Side-chain swaps in an antibody Fv against an Actinomycetes blue (type 1) copper domain-containing protein

Target sequence: MTRVKGRAVVMLALSTCLTFGTSGVADAVTVGVRGIFNGTRFVWSPQTRSIVPGTTIRWRAIDGSHNVKSRGSNWSYFRNLPSGTSVARTFNRRGTFRYYCTIHGRVSNGVCSGMCGRIVVS

Starting Fv, numbered sequentially along each chain: VH: EVKLVESGGGLVQPGGSLRLACATSGFTFSDYSMSWVRQPPGKALEWLGFIYDKKDGETTEYSASVKGRFTISRDNSQSSLYLQMNTLRAEDSATYYCARDLSKSGTGMVYWGQGTLVTVSA VL: DIVMTQSPSSLAVSAGEKVTMNCKSSQSVLYISINKNSLAWYQQKPGQSPKLLIYWGSTRYSGVPDRFTGSGSGTDFALTISSVQAEDLAVYYCKQRYNLQTFGGGTKLEIK

This is the structural model for those sequences.
């Protein structure tokens, strides 16, 4: 068996092809949204996360303590997010799913101020 | 010149209510978070809570010691900060300070008022 | 809530001496995203409102003499005064802003 350096890259291309398994749920792509302090205020980073149906969003409290509170009539969600912890939700429906931290943000007259974010599923 | 002046302190019976005001000048009030801090005679400083600036939705945070009994509000048109204190107890006796808090520079409470005394006794 | 524990509760020194006072938090106060400790030191002279000395753990506020030095990270912090002056008679408070805000109990500095 000849050990040839530099050919390991070919195996990465083959692994892409092998992801066509028969799993009924795409082994879930989990993507993060971080609660961070940016130097002056708390924000969700990224503020907008775009995903496909079946993707799991994991909110992480990197700096400080937070929560995730849904906005709008198209979904209902509330979870506390103490510092150093995370919470997750899978998004199966297309749409825009808005949320905020009620500690560092506020919704008034349909306008979100402060620590506001959204998930776009398309 | 930045100035903060507390008022509304005085003698009150246990179970009573009192409303403190903090009149400000010399800066754009709506751009800054504001804090209330108290100090019982001869004792340590205690942060009570604060209110975010306009851009962050003017949400409030409270220490556990006063949450549910005290309410912080602001009137940006009058450049004024308020502390509504309900269900007062003897341990609420203290000098109450307002302070300009975190905004653009992240420095914290640089400007403080001179304080107003609240005495809760039967 | 994050508890801030200061030590010693009081001390007395002669003018010109070096002093170090300590502040320990019950959990880390580091903002990871900016690599800065959310820790400040305040000075309160008798009969006066508090004054900010140090923020971000070690940054001196404008006009604070360079004899005041903040140090430490994570949970363990110190304020050092390299050559104490008579006007440094005060109570010194540490404060965190990582989650809510909490002052320590204070360290009273007296000059012999």
């Amino acid at each position: 068996m000849t050990r040839v350096k530099g050919r390991a890259v070919v195996m990465l291309a083959l692994s892409t092809c092998l992801t066509f398994g028969t799993s009924g749920v795409a082994d879930a792509v989990t993507v993060g949204v971080r609660g961070i302090f940016n130097g002056t205020r708390f924000v969700w980073s990224p503020q907008t996360r775009s995903i496909v149906p079946g993707t799991t969003i994991r909110w992480r409290a990197i700096d400080g303590s937070h929560n995730v509170k849904s906005r709008g009539s198209n979904w209902s969600y509330f979870r506390n997010l103490p510092s150093g912890t995370s919470v997750a939700r899978t998004f199966n429906r297309r749409g825009t799913f808005r949320y905020y931290c009620t500690i560092h943000g506020r919704v008034s007259n349909g306008v979100c101020s402060g620590m506001c974010g959204r998930i776009v599923v398309s | 010149e930045v100035k903060l002046v507390e008022s509304g302190g005085g003698l009150v019976q246990p179970g009573g209510s009192l409303r403190l005001a903090c009149a400000t000048s010399g800066f754009t009030f709506s751009d800054y978070s504001m804090s209330w801090v108290r100090q019982p005679p001869g004792k340590a400083l205690e942060w009570l809570g604060f209110i975010y600036d306009k851009k962050d939705g003017e949400t409030t945070e409270y220490s556990a010691s006063v949450k549910g009994r005290f309410t912080i509000s602001r009137d940006n048109s009058q450049s004024s900060l308020y502390l509504q204190m309900n269900t007062l107890r003897a341990e609420d006796s203290a000098t109450y300070y307002c302070a300009r808090d975190l905004s653009k520079s992240g420095t914290g409470m640089v400007y403080w008022g001179q304080g107003t005394l609240v005495t809760v006794s039967a | 809530d994050i508890v801030m524990t200061q030590s010693p509760s009081s001390l007395a020194v002669s003018a010109g001496e070096k002093v170090t006072m300590n502040c320990k938090s019950s959990q880390s106060v580091l903002y990871i995203s900016i690599n800065k400790n959310s820790l400040a030191w305040y000075q309160q002279k008798p009969g006066q409102s508090p004054k900010l000395l140090i923020y971000w753990g070690s940054t001196r506020y404008s006009g604070v003499p360079d004899r005041f030095t903040g140090s430490g990270s994570g949970t363990d912090f110190a304020l050092t005064i390299s050559s104490v002056q008579a006007e440094d008679l005060a109570v010194y408070y540490c404060k965190q802003r990582y989650n809510l805000q909490t002052f320590g109990g204070g360290t009273k500095l007296e000059i012999k």

All structures and binding changes described here are computational predictions, not measurements.

The first mutant combines VH K55->T with VL Y31->M, and predicted binding is weaker than for the starting baseline. VH K55 forms a backbone-to-backbone hydrogen bond with target G114, whereas threonine only grazes target R41 and S113. Methionine keeps the contacts of VL Y31 with target F37, F42 and D63, but may suit the two phenylalanines less well than a ring does. Neither swap is kept.

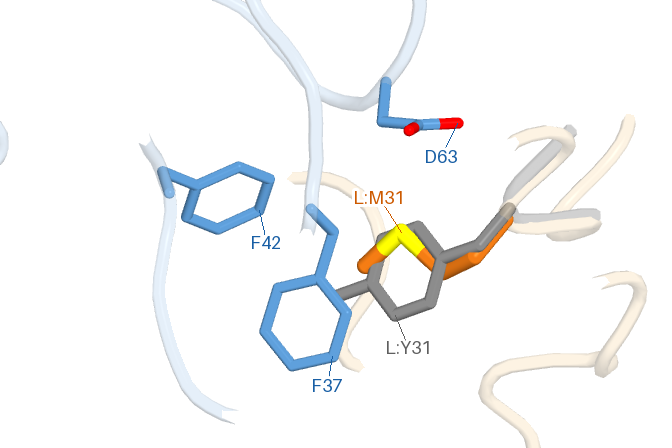
VL Y31->M beside target F37, F42 and D63, with the old side chain gray, the new one orange and the target blue. Dashes in these pictures mark polar contacts in a single prediction; a bond that most other predictions lack is treated as absent in the text.

With VH T59->R and VH L102->D, predicted affinity is essentially unchanged. The arginine shifts a hydrogen bond from the backbone of target I103 to that of H104 and adds contact with G105. The aspartate gives up the leucine's nonpolar contact with target F37, and the VH K55 bond to target G114 disappears. Gains and losses may cancel, and the baseline stands.

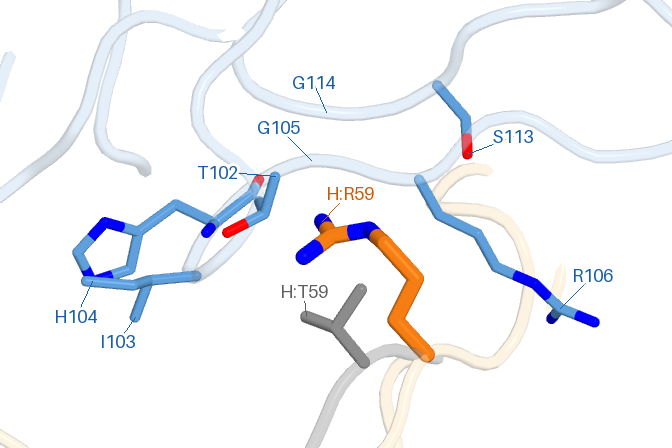
VH T59->R near target I103, H104, G105 and R106.

Swapping VH Y52->E and VL Y98->T is strongly disfavored by the calculation. In the baseline, VH Y52 rests against target H104 and hydrogen-bonds to it. VL Y98 lies over target D63 and G64, bonding to S83 and the backbone of I62 and G64. The mutant has no reliable modelled pose, so its contacts cannot be read, and it is dropped.

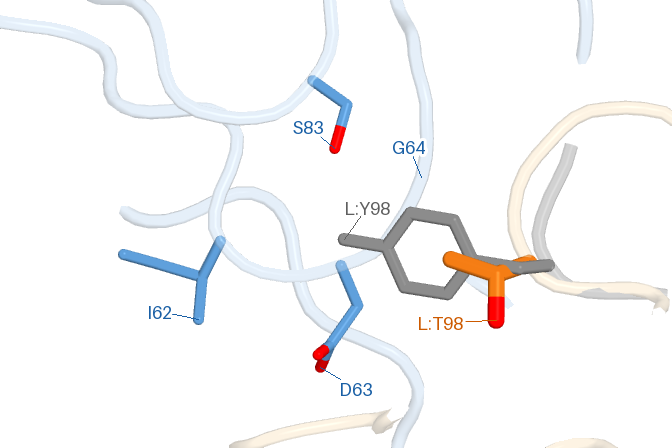
VL Y98->T with target I62, D63, G64 and S83.

The pair VL I32->K and VL N99->L is predicted to boost binding. Lysine loses the isoleucine's contact with target I62 but keeps the backbone hydrogen bond to D63, and its positive charge may suit that acidic neighborhood. Leucine settles against target G64, where the asparagine only brushed S65. This added packing could contribute, although the swaps are not tested separately. The mutant becomes the baseline, despite losing a hydrogen bond from VH E61 to target H104.

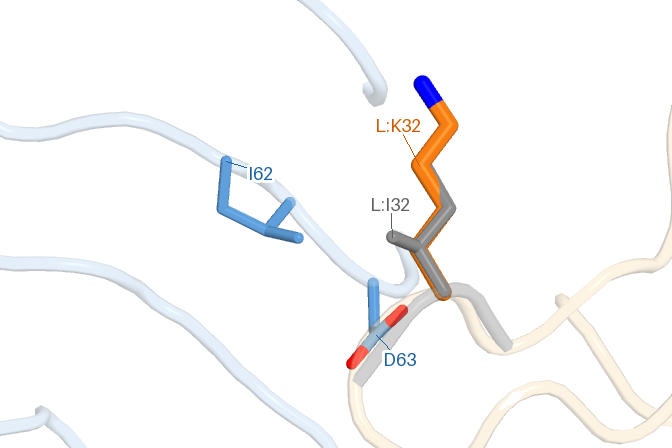
VL I32->K next to target I62 and D63.

Predicted affinity is higher when VH D53->N and VL Y31->F are added. VH D53 has only marginal contact with target R41, and the asparagine has no persistent partner. Phenylalanine retains the tyrosine's contacts with target F37, F42 and D63. Shedding the hydroxyl may suit this partly aromatic patch, but the contacts alone do not explain the gain. Both swaps join the baseline.

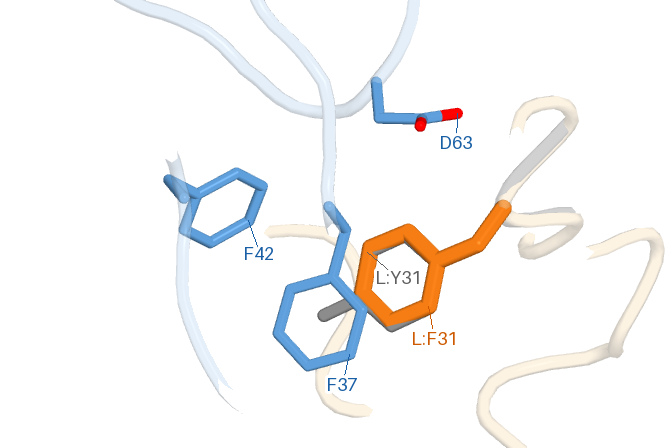
VL Y31->F against target F37, F42 and D63.

For VH G57->R with VL N35->G, predicted binding is weaker. The backbone of VH G57 hydrogen-bonds to target R106. Arginine loses that bond and leans on target S113 instead, perhaps because a long, positive side chain fits poorly near another arginine. VL position 35 has no lasting target contact in either form, though glycine could loosen its loop. The baseline is retained.

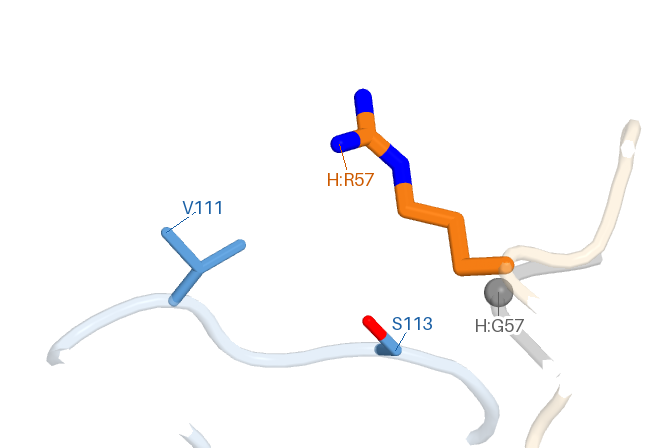
VH G57->R near target V111 and S113, with the old binder superimposed on the new pose.

Together, VL S33->M and VL I34->H are predicted to diminish binding sharply. VL S33 holds target D63 through both backbone and side-chain hydrogen bonds. Methionine makes neither, lying against target R34 and I36. Histidine trades the isoleucine's packing on target F37 for hydrogen bonds to the backbone of F37 and G39. These apparently cannot offset the lost packing and grip on D63, and the mutant is discarded.

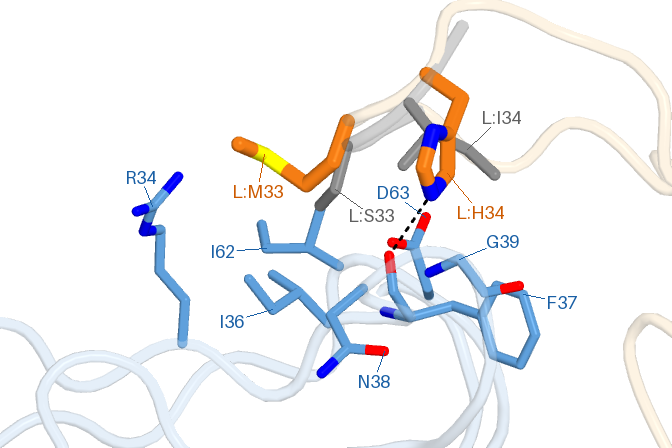
VL S33->M and VL I34->H with target R34, I36, F37, N38, G39 and D63.

The mutant carrying VH G57->A and VL F31->L has lower predicted affinity. Alanine preserves the backbone bond to target R106 and adds contact with S113. Leucine still meets target F37 and D63 but no longer reaches F42. The missing aromatic contact is a plausible cause, though a cost from replacing glycine cannot be excluded. The baseline does not change.

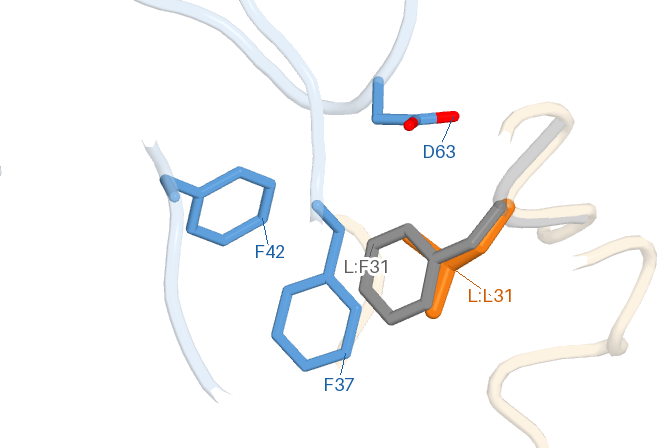
VL F31->L beside target F37, F42 and D63.

The calculation disfavors VH G106->L combined with VL Y98->L. The VH leucine gains packing on target G39 and T40, where glycine scarcely made contact. The VL leucine, however, only skims target G64 and loses all of the tyrosine's hydrogen bonds to I62, G64 and S83. That loss probably outweighs the added nonpolar surface, and neither swap is carried forward.

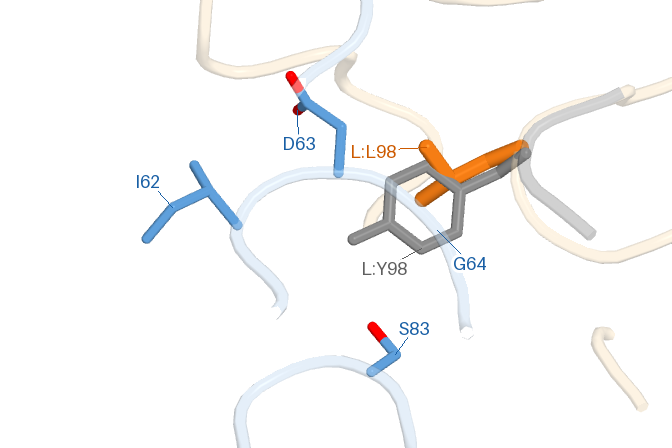
VL Y98->L near target I62, D63, G64 and S83.

Predicted binding is much weaker with VH D56->N and VH G57->R. The salt bridge from VH D56 to target R41 becomes a hydrogen bond from neutral asparagine, while the arginine again exchanges the backbone bond to target R106 for contact with S113. Removing a negative charge and adding a positive one likely works against a surface bearing two arginines. The pair is rejected.

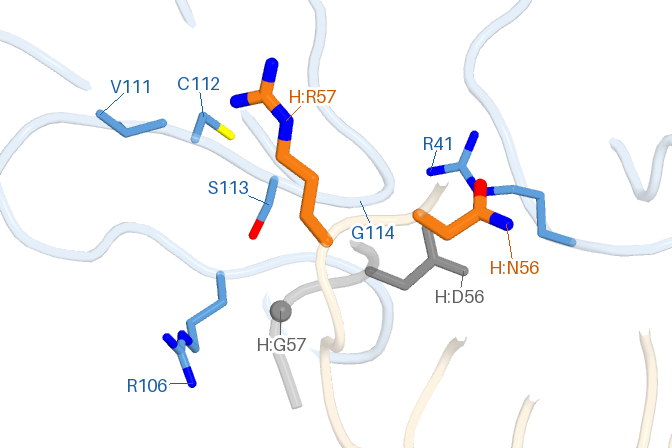
VH D56->N and VH G57->R with target R41, R106, S113 and G114.

Combining VH D56->G with VL F31->L lowers predicted affinity. Glycine cannot form the salt bridge and makes only glancing contact with target R41, H104 and G114. Leucine once more falls short of target F42. Either loss could account for the result, and the baseline stays.

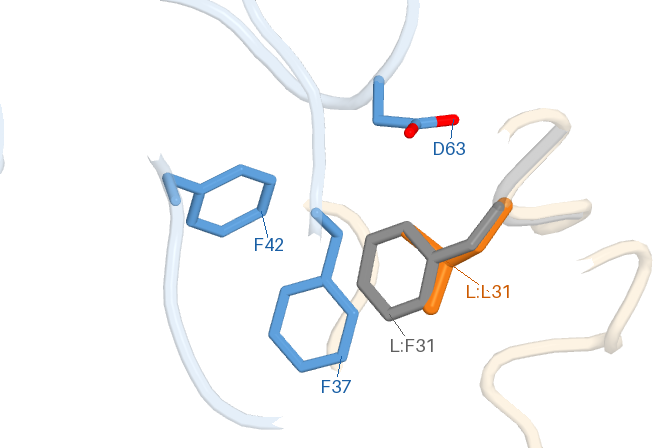
VL F31->L with target F37, F42 and D63.

The swaps VH D56->F and VH G57->R are predicted to diminish binding. Phenylalanine lies against target R41 without the salt bridge, and arginine contacts target V111 and S113 without the bond to R106. The penalty is milder than with asparagine at VH 56 and the same arginine, perhaps because an aromatic ring can interact with the charged group of R41. The baseline is still preferred.

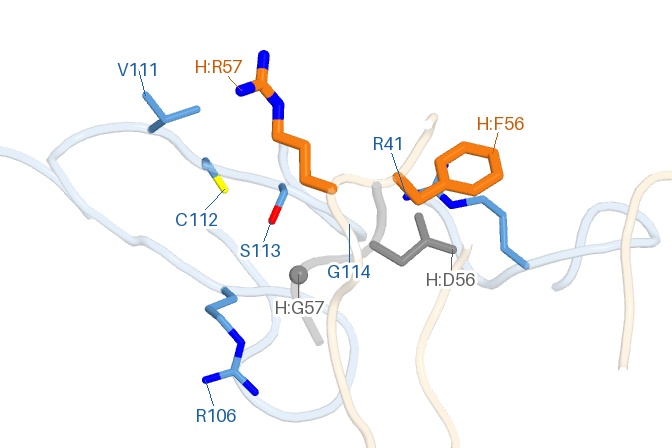
VH D56->F and VH G57->R near target R41, R106, V111 and S113.

With VL L30->F and VL Y98->E, predicted affinity is far lower. VL position 30 is at the fringe of target D63 both before and after. Glutamate keeps hydrogen bonds to target G64 and S83, but loses the bond to I62 and the packing on D63, whose negative charge may repel it. VL I34 and VL L99 also lose contact with target G39 and G64, respectively. Both swaps are set aside.

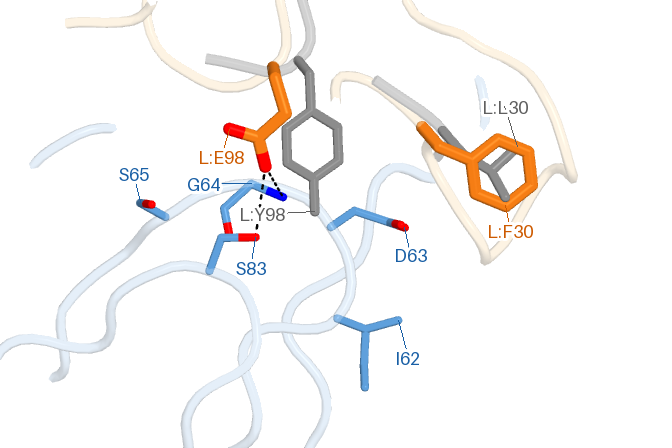
VL Y98->E and VL L30->F with target I62, D63, G64, S65 and S83.

Pairing VH D56->F with the reversion VL L99->N gives weaker predicted binding. Phenylalanine touches target T40 and R41, again at the expense of the salt bridge. Asparagine hardly reaches target S65, whereas leucine covers both G64 and S65. The result is consistent with a useful role for each original side chain, and the baseline keeps both.

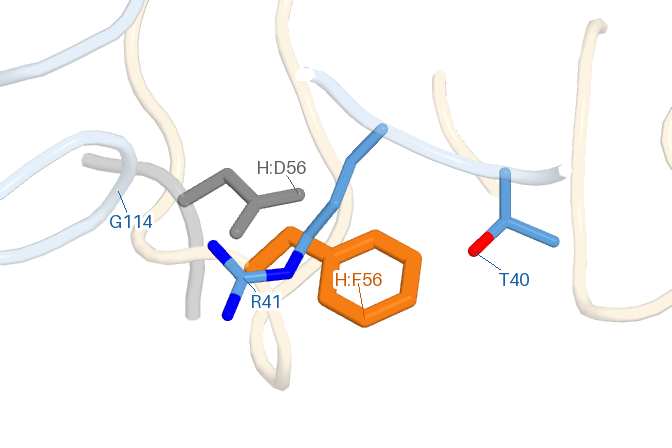
VH D56->F beside target T40, R41 and G114.

The mutant with VH Y52->G and VH G108->A is favored by the calculation. In the current baseline, VH Y52 only grazes target F42 and H104, and neither new residue makes a stable target contact. VH K55, however, regains its backbone bond with target G114 and packs against R41 despite their like charges, while VH T59 loses contact with target R106. The benefit may be indirect, with removal of the bulky ring letting CDR-H2 settle differently. This mutant becomes the baseline.

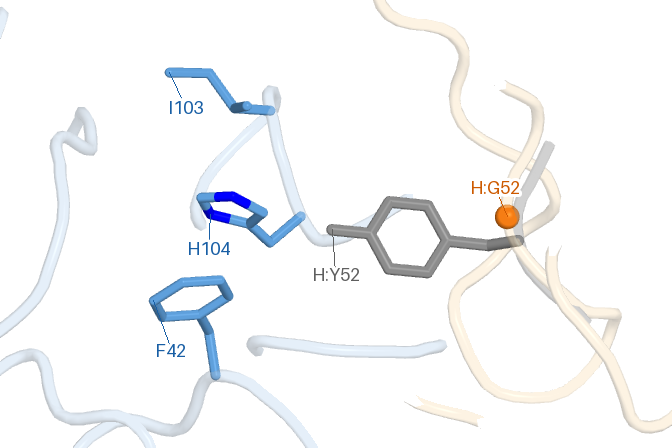
VH Y52->G near target F42, I103 and H104.

That baseline is the best design overall, with a confidently modelled interface and much stronger predicted binding than the start. It carries VH Y52->G, D53->N and G108->A, and VL Y31->F, I32->K and N99->L.

Final Fv: VH: EVKLVESGGGLVQPGGSLRLACATSGFTFSDYSMSWVRQPPGKALEWLGFIGNKKDGETTEYSASVKGRFTISRDNSQSSLYLQMNTLRAEDSATYYCARDLSKSGTAMVYWGQGTLVTVSA VL: DIVMTQSPSSLAVSAGEKVTMNCKSSQSVLFKSINKNSLAWYQQKPGQSPKLLIYWGSTRYSGVPDRFTGSGSGTDFALTISSVQAEDLAVYYCKQRYLLQTFGGGTKLEIK

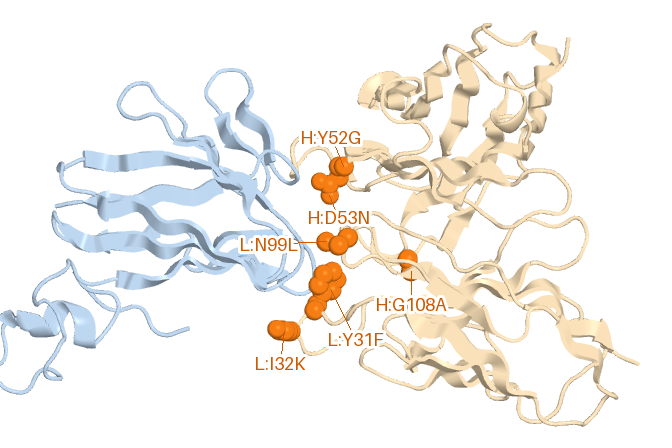
The final complex, with the target pale blue, the binder pale orange and the side chains that differ from the start as orange spheres.

Since every swap was made as part of a pair, the preferences of single positions are inferred. Around target F37 and F42, the predictions favor an aromatic ring at VL 31 that reaches both, supported on F37 by nonpolar VL I34 and VL W56. Along target I62 to S65, they favor a small hydrogen-bonding serine at VL 33 for D63, lysine at VL 32 with its backbone bond intact, tyrosine at VL 98 for both packing and hydrogen bonds, and leucine at VL 99. Facing target R41, R106 and G114, they favor acidic VH D56, glycine at VH 57 and the backbone bond from VH K55, with no need for a large side chain at VH 52. They disfavor mutants that remove the charge at VH 56, put arginine at VH 57, replace the ring at VL 31 or VL 98, or bring bulk to VL 33.